# Editing a minibinder against a Helicobacter DUF177 domain-containing protein

Target sequence: MRIAFRKVYSGPKEIHCELDVDSSYIDEHEKAFLSGNIERVSPKLVKFQGKLYAKLELICVKSGEPFYKVIEQDLTLYFSDGIWNIQSQTLAIESLDVIEFFDGFIDFDFVLKSEIESIRLDYNVKE

Starting binder: SLAREIRREKLEIYLAKARKLLMYLKMQLAESRDGETSEKIRDRIREIEAFIVSFTEQIEALN

Structure prediction before any mutation:
């Protein structure tokens, strides 16, 4: 699911994005979706507020054994139409929570895959 | 000192965020089919890699 930056307005708009099981990043026993609202907060910046749901097969870093985990978390993200610059009195560190897109579109399938990849690469322990 | 410990902790948070952004950029580059867009992403990757080097060096300077 892709939404043009130009079509995002200042009022909240509902978003629901679910990954396709077929040849995608997840298998038939896994599930992931992103659900919430987007709204424009500046000429280049769109805010997402919502939830991430994921049921994933993860690898325990201590035992090396696979296990299933359900992840439900609140998620706030910012999307920039191009490079996001913060002025000189602010270190650019907070801008690193901004996902930058370079073709004029917010790609929610990409966002969802990226959040799941971050979870798979994290320090996962069965328990 | 307390000030040094606070700064080191903040830099470690920044380093983790920069690595996550780099992951996003590398995934975007792999999916990109437009040469102009790909070049913008590659330039940004180089910038974020420079941030990571800088944060790492600053953490080392505090040890």
């Amino acid at each position: 699911m892709r939404i043009a930056f130009r079509k995002v307005y200042s009022g909240p708009k509902e978003i629901h994005c679910e990954l396709d099981v077929d040849s995608s990043y997840i298998d038939e026993h896994e599930k992931a979706f992103l659900s919430g609202n987007i709204e424009r907060v500046s000429p280049k910046l769109v805010k997402f507020q919502g939830k991430l749901y994921a049921k994933l097969e993860l690898i325990c870093v201590k035992s090396g054994e696979p296990f299933y985990k359900v992840i439900e978390q609140d998620l706030t993200l910012y999307f920039s139409d191009g490079i996001w610059n913060i002025q000189s009195q602010t270190l650019a560190i907070e801008s690193l929570d901004v996902i930058e897109f370079f073709d004029g579109f917010i790609d929610f399938d990409f966002v969802l895959k990226s959040e799941i990849e971050s979870i798979r690469l994290d320090y996962n322990v069965k328990e | 000192s307390l000030a040094r410990e606070i700064r080191r902790e903040k830099l470690e948070i920044y380093l983790a965020k920069a690595r996550k952004l780099l992951m996003y950029l590398k995934m975007q580059l792999a999916e990109s089919r437009d040469g102009e867009t790909s070049e913008k992403i590659r330039d940004r990757i180089r910038e974020i890699e420079a941030f990571i080097v800088s944060f790492t060096e600053q953490i080392e300077a505090l040890n």

All structures and binding rankings here come from computation, not from measurement.

## K40V

This mutant ranks about the same as the starting design. On the binder's second helix, K40 lies against target F102. Valine keeps that contact and adds target I83, but the extra nonpolar contact brings no predicted benefit, so lysine stays.

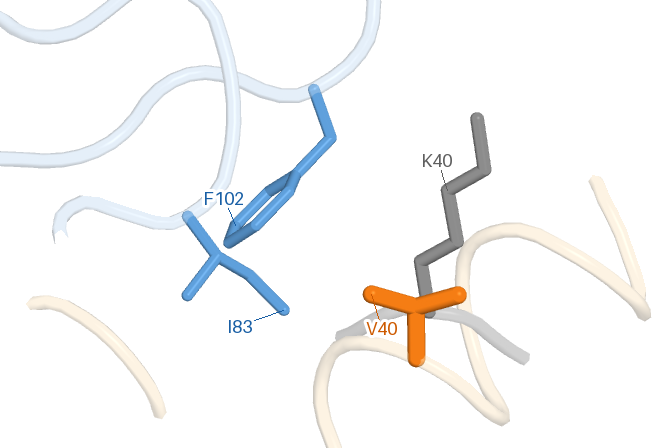
K40V with target I83 and F102, showing the old side chain in gray, the new one in orange and target residues in blue. Throughout, dashed lines are the polar contacts of just the one model drawn; the text follows the consensus of the predictions, so the two can differ.

## F51S

F51S leaves the ranking essentially unchanged and is dropped. Binder F51, on the second helix, has no consistent partner on the target, and serine only grazes target L91, so there seems little to lose here.

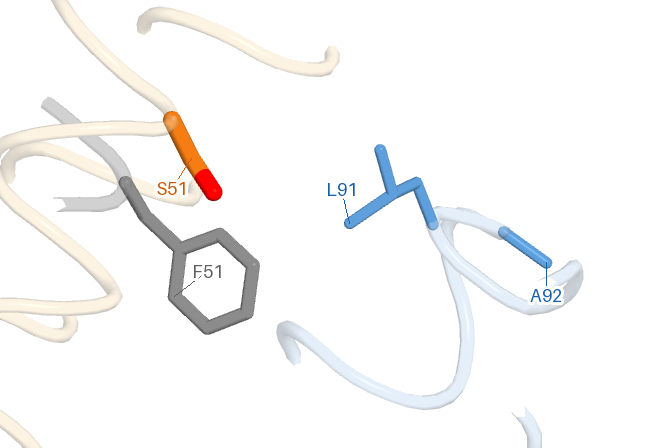
F51S beside target L91 and A92.

## K20L+M23L

The double mutant ranks worse and is discarded. On the binder's first helix, K20 forms a salt bridge with target E115, while M23 rests on target S118. With two leucines, the binder cannot be placed reliably, so their contacts are unknown. Losing the charge pair may matter, but neither edit is tested alone.

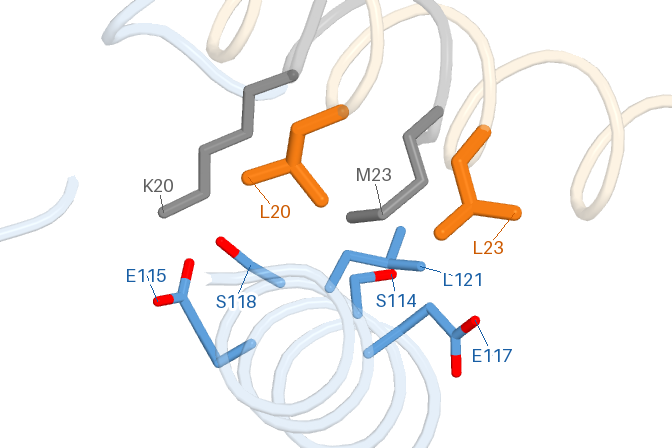
K20L+M23L with target S114, E115, E117, S118 and L121.

## T37F

With T37F, the ranking holds steady. Binder T37, on the second helix, just brushes target F102 and D103, whereas phenylalanine settles against both. Binder L25 and R44 lose touch with F102, however, which may cancel the gain. The edit is not kept.

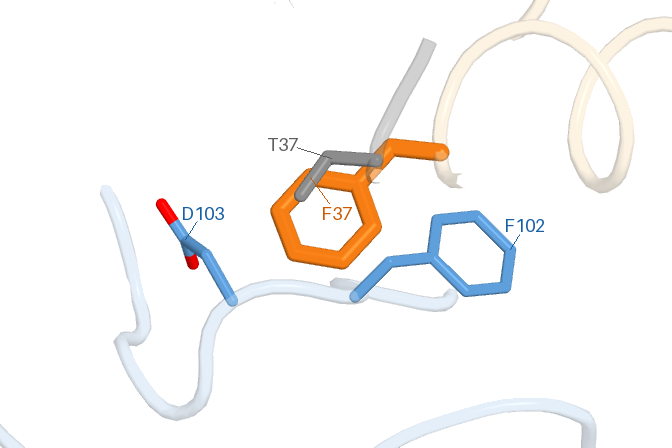
T37F next to target F102 and D103.

## T37W

Tryptophan at the same position also ranks level with the start. Its larger ring meets target F102, while binder L25 and K40 lose that contact. Both aromatic edits appear to trade one contact for another, and threonine remains.

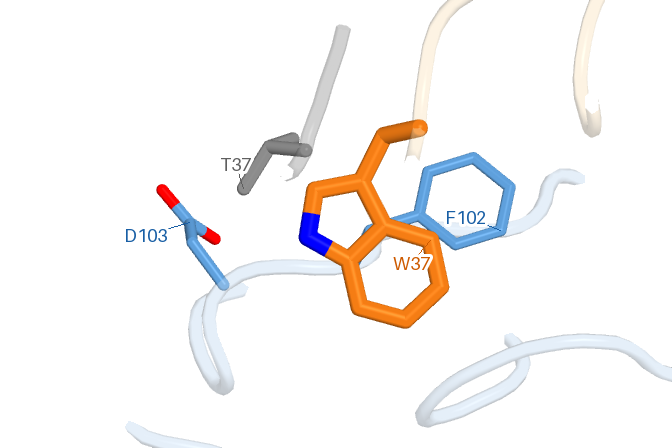
T37W with target F102 and D103.

## L21K

L21K ranks better and becomes the best design so far. Leucine, on the binder's first helix, only skims target L96 and V98. Lysine lies against L96, donates hydrogen bonds to the backbone of target S95 and V98, and forms a salt bridge with target E100.

Lysine's two-part chemistry probably explains the gain. Its hydrocarbon stem can cover a nonpolar neighbor, while its charged tip suits the backbone carbonyls of a loop and a nearby carboxylate.

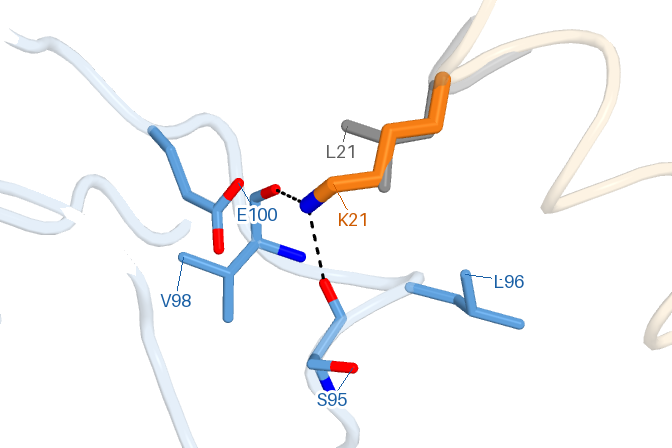
L21K among target S95, L96, V98 and E100.

## R44E

Added to the L21K design, R44E ranks worse. Arginine, on the binder's second helix, rests on target I83 and F102 and pairs with target E100. Glutamate gives up these contacts and puts a negative charge beside E100, likely turning attraction into repulsion. Binder K21 also loses its hydrogen bond to target S95. Arginine stays.

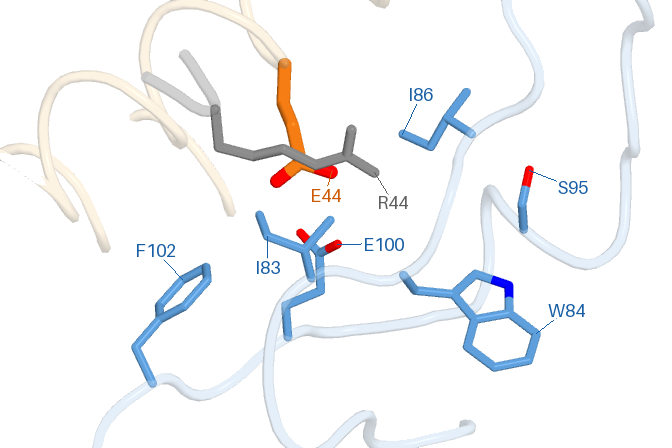
R44E with target residues including I83, E100 and F102.

## F55N

F55N makes no appreciable difference and is set aside. Binder F55, on the second helix, touches target L96, whereas asparagine finds no lasting contact. Binder F51 now meets L96, perhaps compensating.

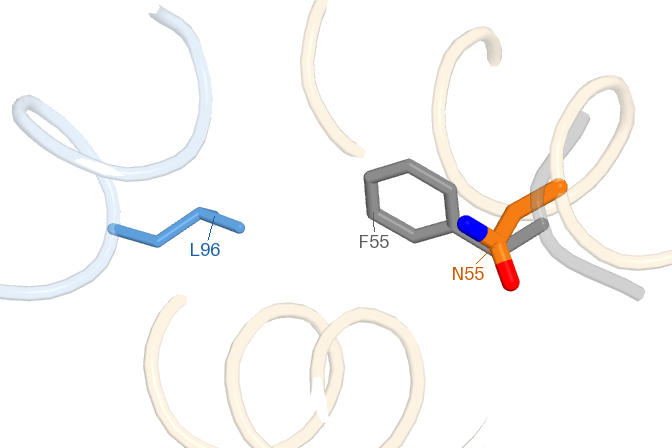
F55N beside target L96.

## Y24R

The Y24R mutant ranks better, so the best design so far now carries L21K+Y24R. On the binder's first helix, arginine lies against target I99, F110 and S114, just as tyrosine does, so the contacts do not explain the gain. A positive charge may suit the acidic surroundings, which include target E100 and E115, although no new salt bridge appears.

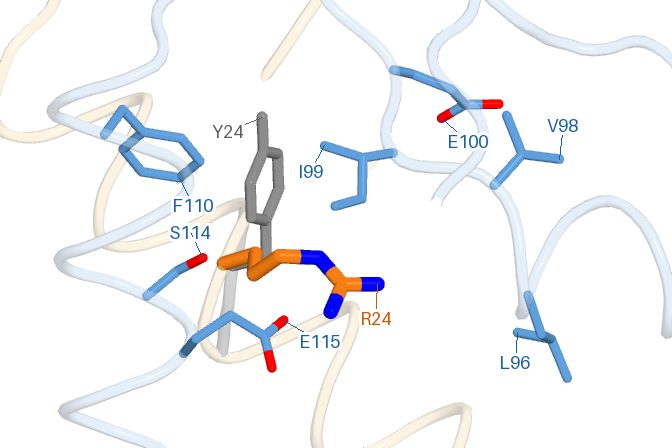
Y24R amid target residues including I99, E100, F110, S114 and E115.

## Y14D

Y14D ranks on a par with the best design so far and is not adopted. Tyrosine, on the binder's first helix, leans on target I93. Aspartate loses that contact and sits near the like-charged target E94. The absence of a penalty suggests that this spot beside a target loop is forgiving.

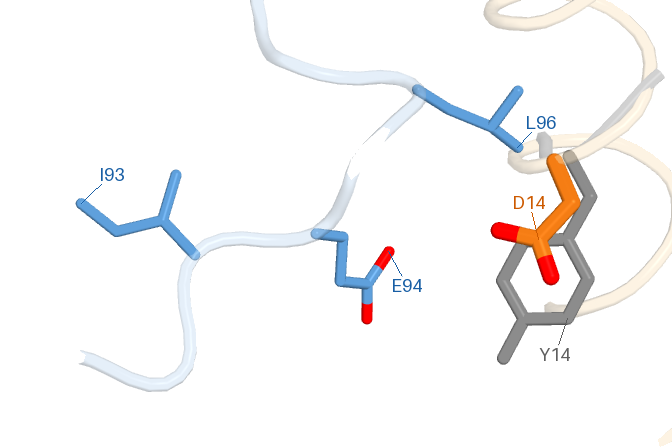
Y14D near target I93, E94 and L96.

## Y14H

The ranking is again about the same with Y14H. Histidine preserves the contact with target I93, so its smaller, more polar ring seems an adequate substitute without being an advantage. Tyrosine is retained.

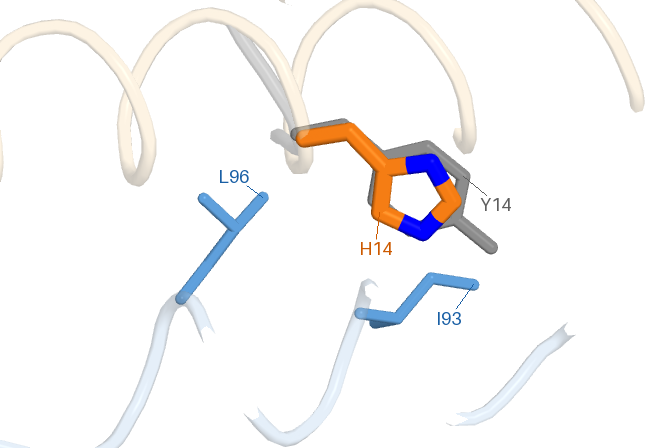
Y14H with target I93 and L96.

## M23K

M23K ranks neither better nor worse and is left out. In the best design so far, binder M23 lies along E117 and S118 of a target helix. Lysine meets target L121 instead and forms no salt bridge with E117: a nearby acid does not guarantee a charge pair.

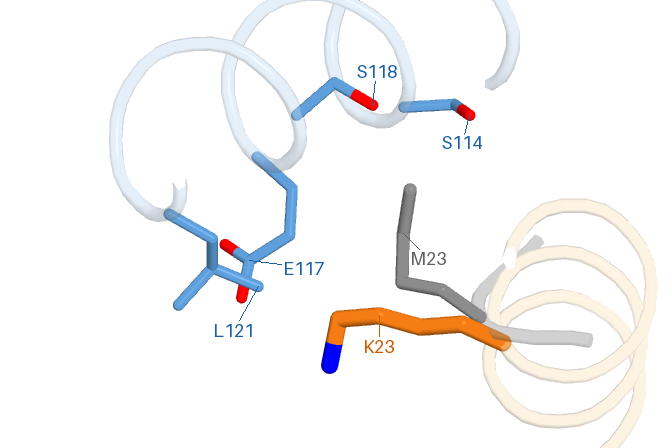
M23K alongside target S114, E117, S118 and L121.

## R44W

This mutant ranks worse than the best design so far. Tryptophan rests against target I83, W84 and E100 and hydrogen-bonds to E100, but the salt bridge and this position's contact with target F102 are gone. Glutamate loses those too, suggesting that the site favors arginine's combination of charge and reach. R44 is kept.

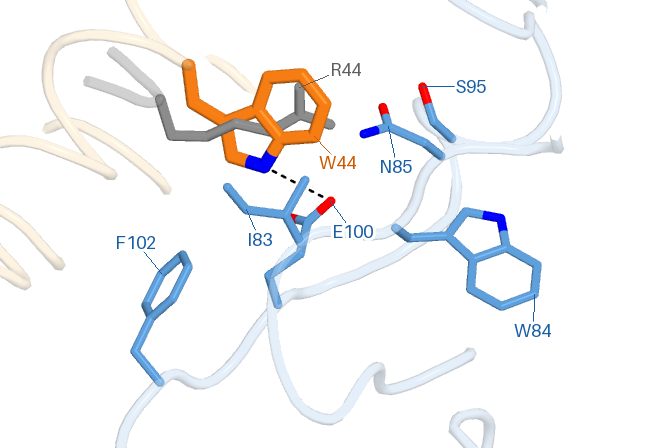
R44W with target residues including I83, W84, E100 and F102.

## M23S

M23S has no real effect on the ranking and is not carried forward. Serine makes no stable contact where methionine reaches target E117 and S118, and the salt bridge from binder K20 to target E115 disappears. Neither interaction seems essential in this design, which cautions against blaming the K20L+M23L result on that bridge alone.

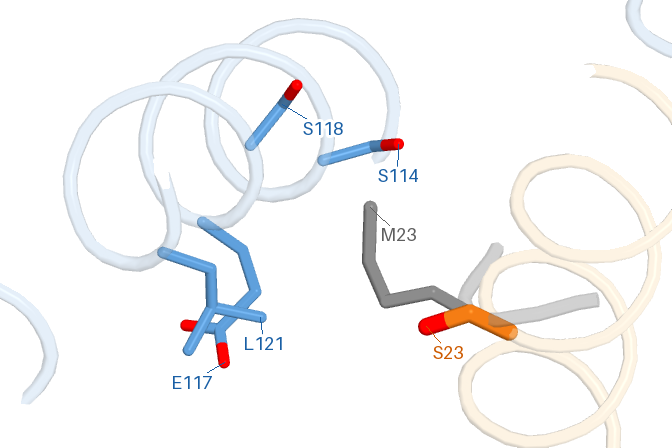
M23S with target S114, E117, S118 and L121.

## Y14Q+F51L

Together these edits rank better, and both join the best design so far. At binder position 14, glutamine exchanges tyrosine's contact with target I93 for a hydrogen bond to target E94 and contact with target L96. At position 51, leucine only grazes L96, as phenylalanine does.

A neutral amide can donate a hydrogen bond to the carboxylate that aspartate would repel, which makes Q14 a plausible contributor. Still, neither edit is tested alone, so the credit belongs to the pair.

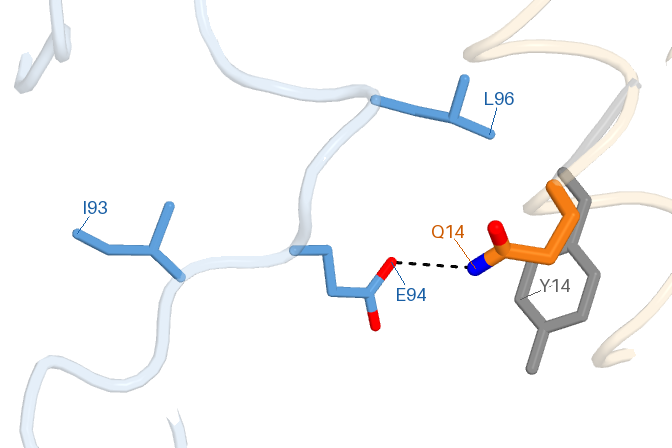
Y14Q beside target I93, E94 and L96.

## K21Y+I41F

This pair ranks far worse and is rejected. Tyrosine at binder position 21 contacts target I86, L96 and V98 and hydrogen-bonds to target E100, but lacks lysine's salt bridge and its bonds to the target backbone. On the binder's second helix, F41 meets target F102 as isoleucine does. Elsewhere, binder L25 loses F102, and binder E31 loses a salt bridge with target K113.

Removing lysine's polar network is a likely cause, although crowding by the larger F41 cannot be excluded.

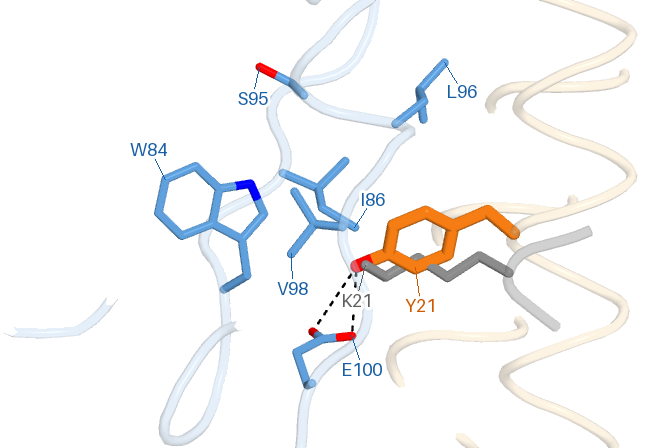
K21Y among target residues including I86, S95, L96, V98 and E100.

## Y14Q+L21K+Y24R+F51L

The best design overall carries these edits and ranks far better than the start, with a confidently predicted interface.

Final binder: SLAREIRREKLEIQLAKARKKLMRLKMQLAESRDGETSEKIRDRIREIEALIVSFTEQIEALN

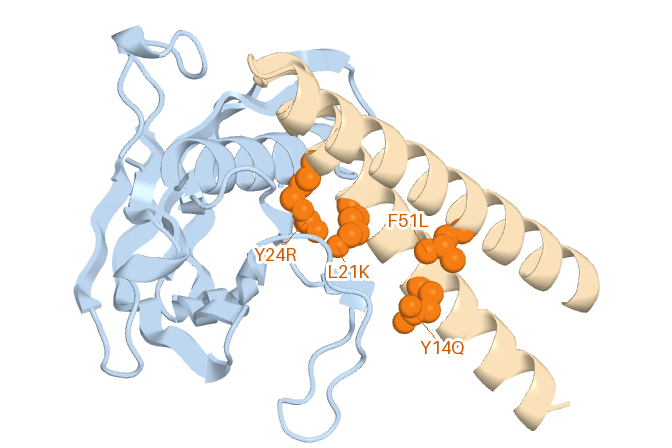
The final complex, with the target in pale blue, the binder in pale orange and the side chains of Y14Q+L21K+Y24R+F51L as orange spheres.

## What the predictions favor against this target

The predictions favor long, positively charged side chains where the target mixes acidic and nonpolar groups. Binder K21 and R44 both pair with target E100, and K21 also bonds to the backbone of target S95 and V98. At binder position 24, arginine is preferred to tyrosine over target I99, F110 and S114.

Around this center, binder Q14 and K17 offer polar partners to target E94, K17 also pairs with target D97, and binder Q28 bonds to the backbone of target E100. Nonpolar binder L25 and I41 cover target F102, while binder M27 covers target F110. These roles rest mainly on modelled contacts, and Q14 is supported only together with L51.

Binder positions 23, 37, 40 and 55 tolerate the single edits tried without improving. The changes to avoid are an acid or a bulky aromatic at position 44, K20L+M23L and especially K21Y+I41F. Near target E100, predicted binding is best served by keeping flexible, positive side chains.